# Editing a minibinder against cytochrome c oxidase assembly factor 6

The starting design is a 90-residue minibinder with three helices, the first and third of which make most of its contacts. Its target is cytochrome c oxidase assembly factor 6 from Microbotryum.

Target sequence: MWPFSSSSSTSTASTSTSALPAGSPSSIPDRSARQACWDHRDAYFGCLEKNGVIVPGAEKEKGLCQNEREGYEARCAQSWVDYFNKRRLLQLRQDRMNAQQAEQLKAQGGIQR

Starting design: DNQQAPPAPAQEELQFRQEDLIMQQEFQMMISMLQKQPMSREHRQRVQNIIERYKKRFEAVRSDEGLSVQEYKRKKQELLERMFEEAFDD

Folding the sequences together gives this model.
């Protein structure tokens, strides 16, 4: 049970707005467009995780996750794609370092009694 | 001198210190991304106020001595997601 937000999340207004107009640099993406970007981001990152890919883009050589990547890059502004990719890479590198440090401390033997 | 604490406090403190450094980098990456967005002057003003508010919220999480490393990571992620949503909610 992870819906911590049993009622603290905002209630969604139903919206059936068309996609953001192309070539509109000053307009802010509406909620529907932002949600589509996030959904496709999650699908792409989920595919990367299933295939053990840490660096976004490395999967291209093996022909993996192409549909997910194309949907993600089509729905999200480039600066958002850059941000999400870098943030994912940063966190995954840290997780790897933490796992290695835990193994090293364990291998030193717990002589601390 | 015998601490019967759960697994290695020294190990957990090391991970916390490293997660704290990562949090600072993630916050700065968010700010940099927001500053690159094409926005109206009014929207950019709102984003500046949001940045200042979330700086205080991150400091509060950082200063909370009762958090485990896992709770710290979770709260950090929630704040980053809320900050992103708030910055573009217009």
């Amino acid at each position: 049970m992870w819906p911590f937000s049993s009622s603290s999340s905002t209630s969604t207004a139903s919206t059936s707005t068309s996609a953001l107009p192309a070539g509109s640099p000053s307009s802010i993406p509406d909620r529907s467009a932002r949600q589509a970007c996030w959904d496709h981001r999650d699908a792409y990152f989920g595919c990367l995780e299933k295939n053990g890919v840490i660096v976004p883009g490395a999967e291209k050589e093996k022909g993996l996750c192409q549909n997910e990547r194309e949907g993600y890059e089509a729905r999200c502004a480039q600066s958002w794609v850059d941000y999400f990719n870098k943030r994912r890479l940063l966190q995954l590198r840290q997780d790897r370092m933490n796992a290695q440090q835990a193994e090293q401390l364990k291998a030193q033997g717990g002589i601390q009694r | 001198d015998n601490q019967q604490a759960p697994p290695a406090p020294a190990q957990e403190e090391l991970q916390f210190r490293q997660e704290d450094l990562i949090m600072q980098q993630e916050f700065q990456m968010m700010i940099s991304m927001l500053q690159k967005q094409p926005m109206s002057r009014e929207h950019r003003q709102r984003v500046q106020n949001i940045i200042e508010r979330y700086k205080k919220r991150f400091e509060a999480v950082r200063s909370d001595e009762g958090l485990s490393v896992q709770e710290y990571k979770r709260k950090k992620q929630e704040l980053l997601e809320r900050m992103f949503e708030e910055a573009f909610d217009d």

Helix 1 lies along the target's helical surface, with binder I22 against target L90 and binder M29, M30 and M33 around target Y83. From helix 3, binder F84 nestles among the target's aromatic W38, W80, Y83 and F84. Salt bridges link binder K73, E81 and D89 to target D95, R87 and R31, respectively.

All structures here are computer models, and every effect on binding is predicted from them rather than measured. Each round edits the incumbent, the best design so far.

## Round 1: L14I + Q15T + K76E

Together, these edits are predicted to diminish binding greatly. In the incumbent, L14 and Q15 on helix 1 only graze target Q101 and N98, while K76 on helix 3 hydrogen-bonds to target Q91. The variant cannot be placed reliably. Reversing the charge at 76 is a plausible cause, but it is not tested alone.

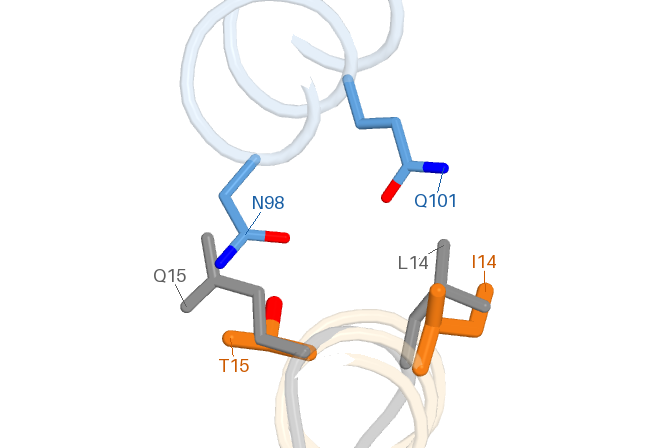
Q15T and L14I near target N98 and Q101, with the variant laid onto the earlier pose, old side chains gray, new ones orange and target residues blue. These views use one predicted model apiece and draw its polar contacts as dashes; the discussion ignores those that don't recur across predictions.

## Round 2: D90V

D90V is predicted to diminish binding sharply. The binder's last residue has no lasting contact with the target, yet trading its acid for a hydrophobic valine leaves no trustworthy pose. The contacts do not explain why.

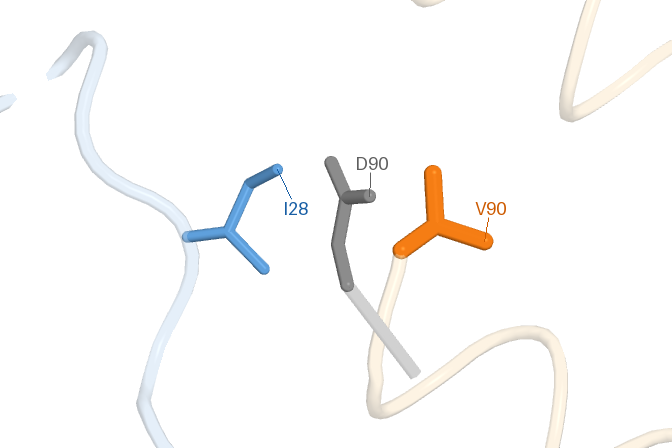
D90V and target I28, with the variant laid onto the earlier pose.

## Round 3: L14Q

With L14Q, predicted binding stays about the same. Leucine and glutamine both just brush target Q101, so this peripheral position seems to care little about polarity. The incumbent keeps L14.

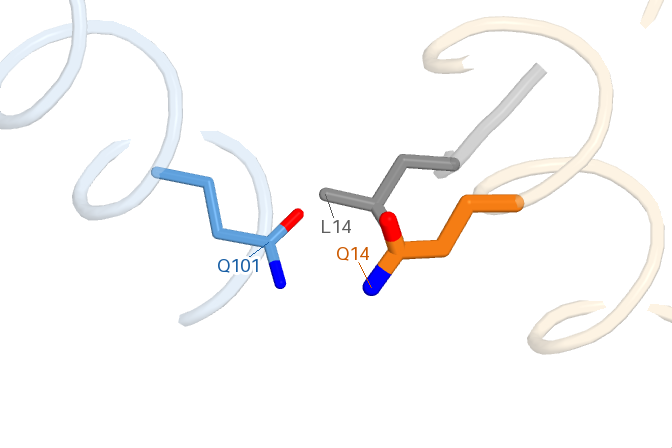
L14Q beside target Q101.

## Round 4: Q18E + Q25L + E81D

This combination is predicted to leave binding essentially unchanged. On helix 1, E18 rests against target Q94 without glutamine's hydrogen bond, and L25 makes less contact with target L90 than Q25 does. On helix 3, the shorter D81 keeps the salt bridge to target R87, which also gains a hydrogen bond from binder Q77. Small gains and losses may cancel, and none of the edits is kept.

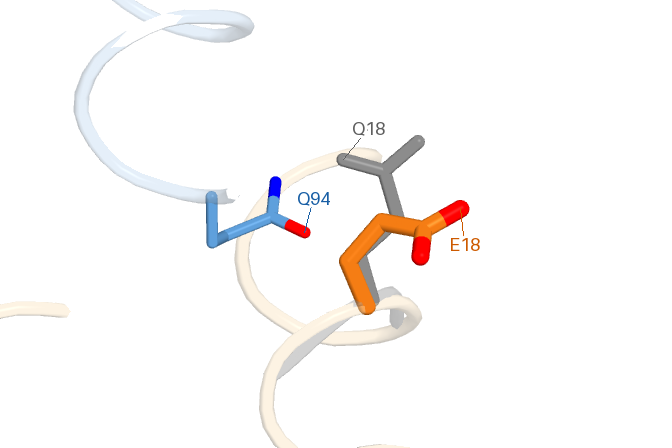
Q18E beside target Q94, with the old binder laid onto the new pose.

## Round 5: E26Q

E26Q is predicted to boost binding. The glutamate on helix 1 only skims target Y83, R87, L90 and Q91. Glutamine settles against target R87 and hydrogen-bonds to its backbone and to target Q91. The amide can donate hydrogen bonds, which a charged carboxylate cannot, and that probably suits this spot. The variant becomes the incumbent.

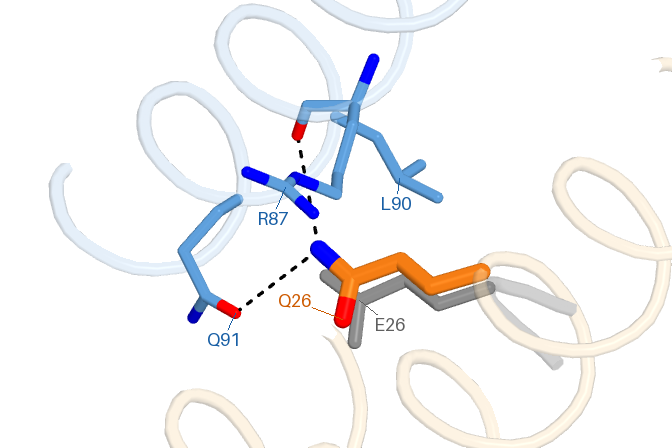
E26Q among target R87, L90 and Q91, with the old binder laid onto the new pose.

## Round 6: E85L

Leucine in place of E85 is predicted to diminish binding. Both side chains lie against target W38 from helix 3, while binder M29 loses touch with target L90 in the variant. A greasier partner for tryptophan evidently need not help, and E85 stays.

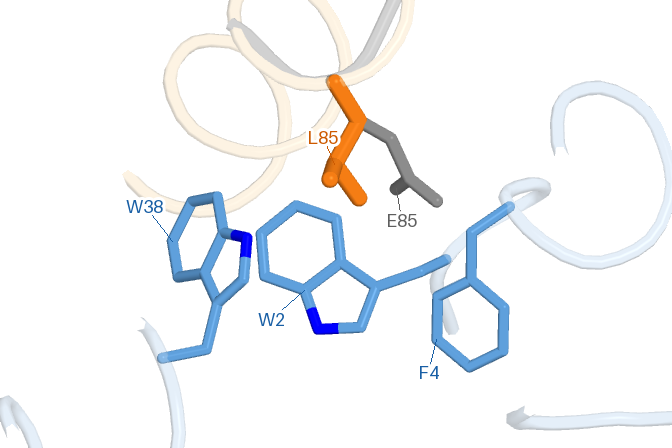
E85L with target W2, F4 and W38, with the old binder laid onto the new pose.

## Round 7: Q77G

Q77G makes little difference to predicted binding. The glutamine on helix 3 has only a glancing contact with target Q91, and glycine has none, so there seems to be little to lose. The incumbent stands.

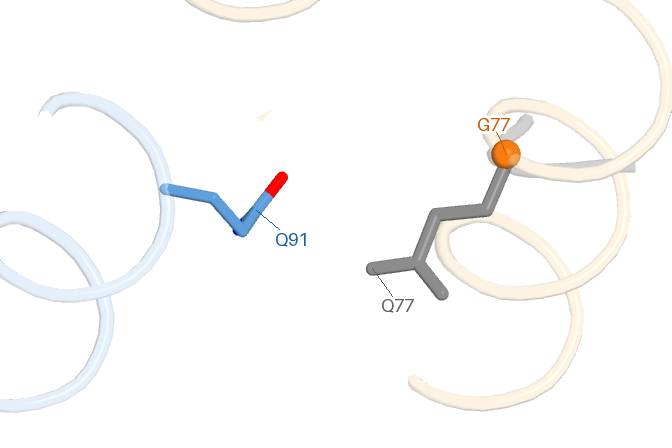
Q77G near target Q91.

## Round 8: Q35W

The models predict that Q35W greatly diminishes binding. Neither side chain engages the target from this spot on helix 1, but contacts shift elsewhere. Binder Q26 loses its hydrogen bond to the backbone of target R87, and binder M29 and F88 part from target L90 and I28. New contacts, from binder Q18 to target Q101 and binder M29 to target R87, do not compensate. The bulky ring may disturb how the binder sits.

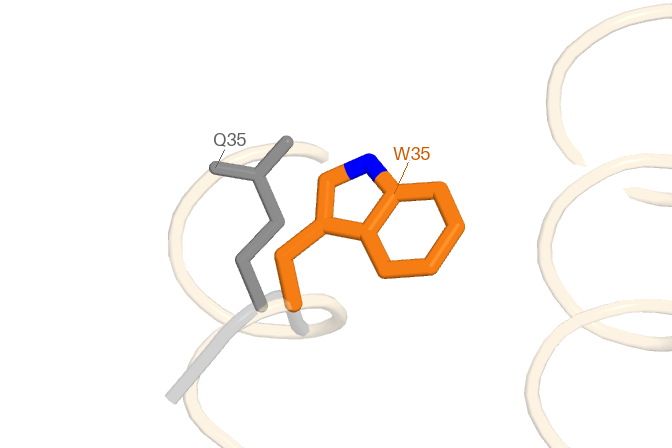
Q35W, with the old binder laid onto the new pose and no target residue close enough to draw.

## Round 9: M29D

Predicted binding holds about level with M29D. Methionine touches target Y83, K86 and L90. Aspartate keeps Y83 and K86 and forms a salt bridge with the latter, but gives up L90. Elsewhere, binder Q15 meets target N98, and binder Q26 loses its hydrogen bond to target Q91. The salt bridge may only repay the cost of partly burying a charge. The edit is dropped.

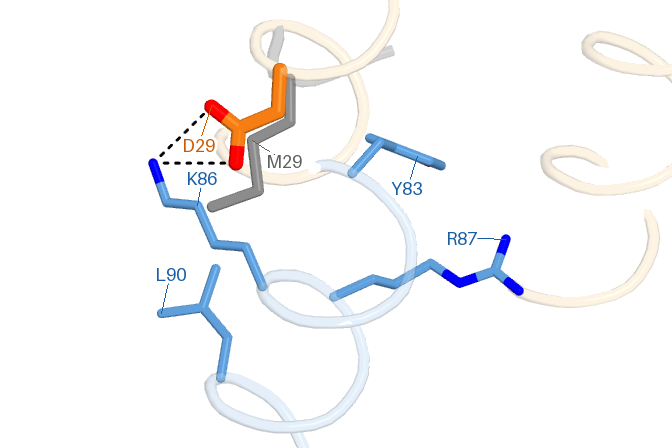
M29D among target Y83, K86, R87 and L90.

## Round 10: M33G

M33G is predicted to diminish binding severely. Methionine lies against target Y83, and with glycine the complex has no dependable pose. Glycine both removes a nonpolar contact and tends to destabilize helices, and either could matter here.

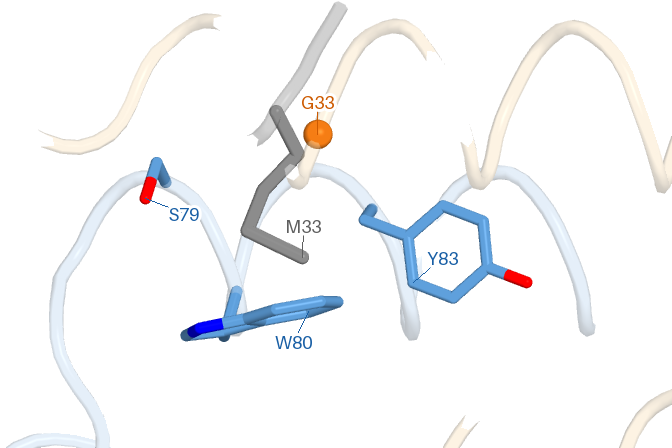
M33G near target S79, W80 and Y83.

## Round 11: Q26H

Histidine at 26 is predicted to diminish binding. It touches target R87 and Q91 but makes neither of glutamine's hydrogen bonds, although binder Q18 and M29 gain contacts with target Q101 and R87. The rigid ring probably cannot aim a donor as the flexible amide does, so Q26 remains.

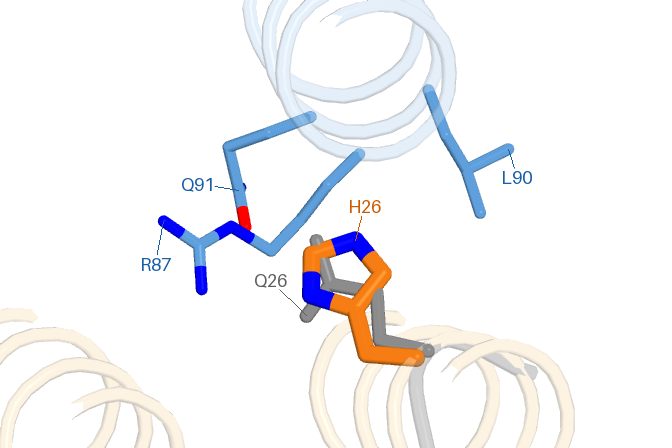
Q26H among target R87, L90 and Q91, with the old binder laid onto the new pose.

## Round 12: M29A

Trimming M29 to alanine is predicted to boost binding. Alanine still meets target Y83 and K86, and while it no longer reaches target L90, binder Q26 now does. Binder D89 loses its salt bridge to target R31. A small, helix-friendly side chain may let helix 1 settle without methionine's bulk or aspartate's charge. The new incumbent carries E26Q + M29A.

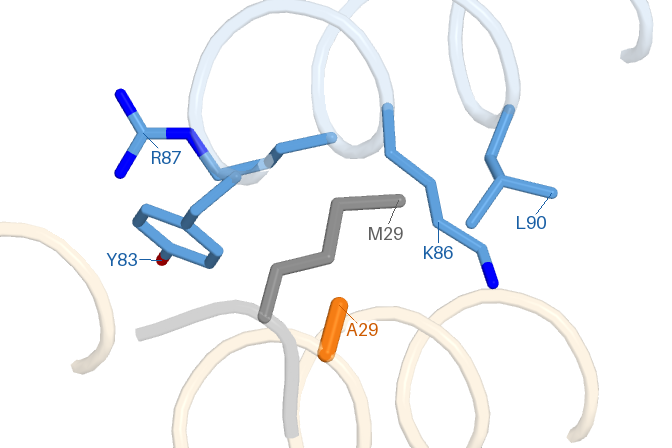
M29A among target Y83, K86, R87 and L90.

## Round 13: E85L

On this incumbent, E85L is again predicted to diminish binding. Leucine keeps the contact with target W38, so contacts alone offer no explanation. Glutamate's charge may be useful on a surface that also carries target R31 and R34.

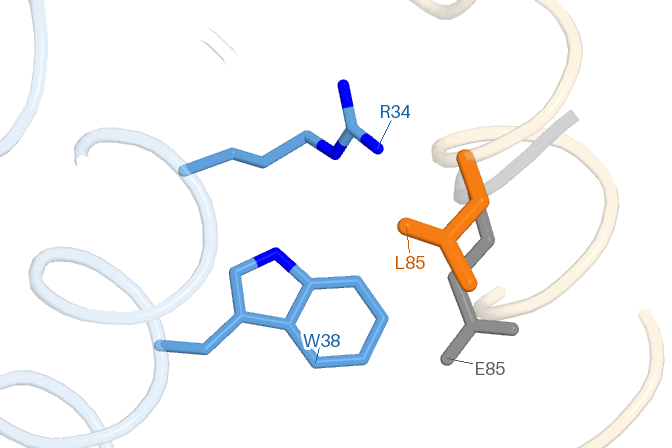
E85L near target R34 and W38.

## Round 14: Q4G + Q35M + F88K

These edits are predicted to diminish binding drastically. Q4 and Q35 have no persistent target contacts, whereas F88 on helix 3 lies against target W80 and makes a backbone hydrogen bond with target R34. No reliable pose emerges for the variant. Replacing an aromatic ring with a positive charge near an arginine looks costly, but the other edits may contribute, especially after round 8's result at 35.

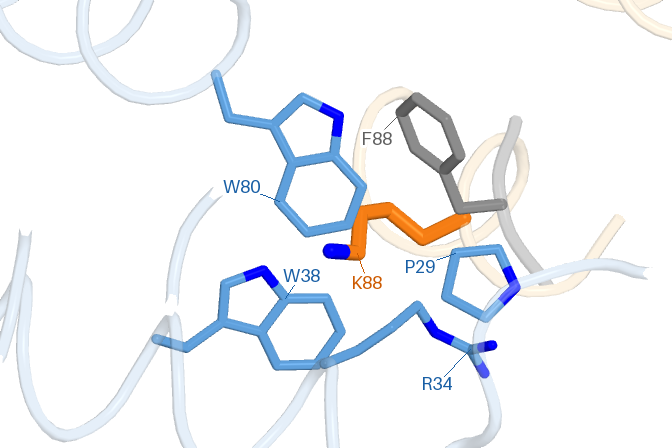
F88K near target P29, R34, W38 and W80, with the variant laid onto the earlier pose.

## Round 15: K76R

K76R is predicted to diminish binding. Arginine keeps both lysine's positive charge and its hydrogen bond to target Q91. The contacts leave the loss unexplained, though the broader guanidinium group may fit less well.

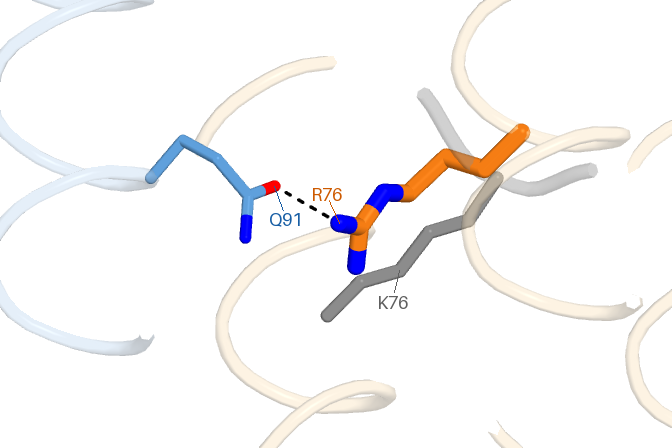
K76R beside target Q91.

## Round 16: L14I + Q77E + E81N

This trio is predicted to boost binding. Position 14 stays clear of the target before and after. On helix 3, residue 77 swaps a hydrogen bond to target Q91 for a salt bridge to target R87. Residue 81 gives up salt bridges to target R41 and R87, and hydrogen-bonds to R87 as asparagine. Moving the acid one helical turn may serve that arginine better, but no edit can be credited alone. All three are kept.

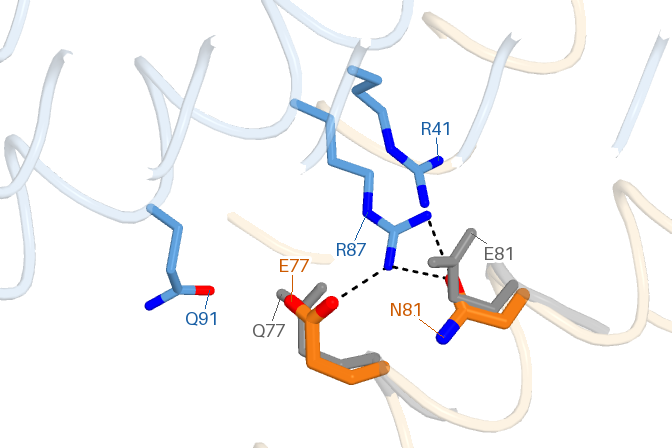
Q77E and E81N near target R41, R87 and Q91.

## The final design

The best design carries L14I + E26Q + M29A + Q77E + E81N. Together these are predicted to boost binding greatly over the start, and the interface is modelled with confidence.

Final design: DNQQAPPAPAQEEIQFRQEDLIMQQQFQAMISMLQKQPMSREHRQRVQNIIERYKKRFEAVRSDEGLSVQEYKRKKEELLNRMFEEAFDD

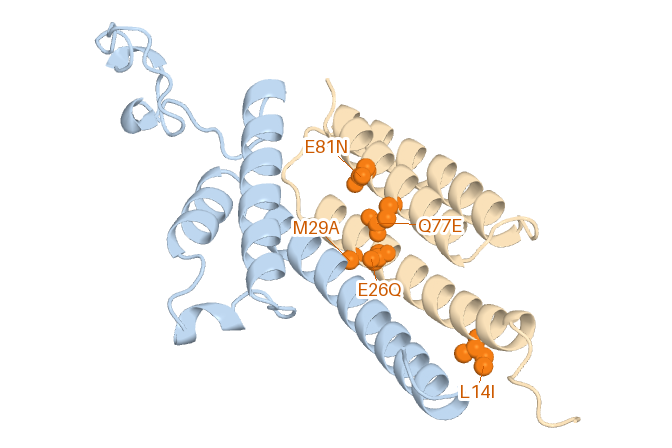
The whole final complex, with the target pale blue, the binder pale orange and side chains that differ from the start as orange spheres.

## What this target wants

The predictions favor nonpolar cover for the target's aromatic patch. Binder M30 and M33 lie against target Y83, binder F88 against target W80, and binder F84 against both, while binder I22 covers target L90. Of these positions, only 33 is tested alone, and it does not tolerate glycine. At binder position 29, alanine is preferred over methionine or aspartate.

Target R87 is the polar hub. The models favor glutamine at binder 26 to hydrogen-bond with its backbone, ahead of glutamate or histidine. Binder E77 and N81 also engage it, though their support comes only from a combined edit. Around the rim, the final design pairs binder K73 with target D95, binder K76 with target Q91, and binder D89 with target R31 and R34.

The predictions argue against arginine at binder 76 and leucine at 85, and, less conclusively, against glutamate at 76 and lysine at 88. They also disfavor tryptophan at 35 and valine at 90, even though neither position starts out with a stable hold on the target.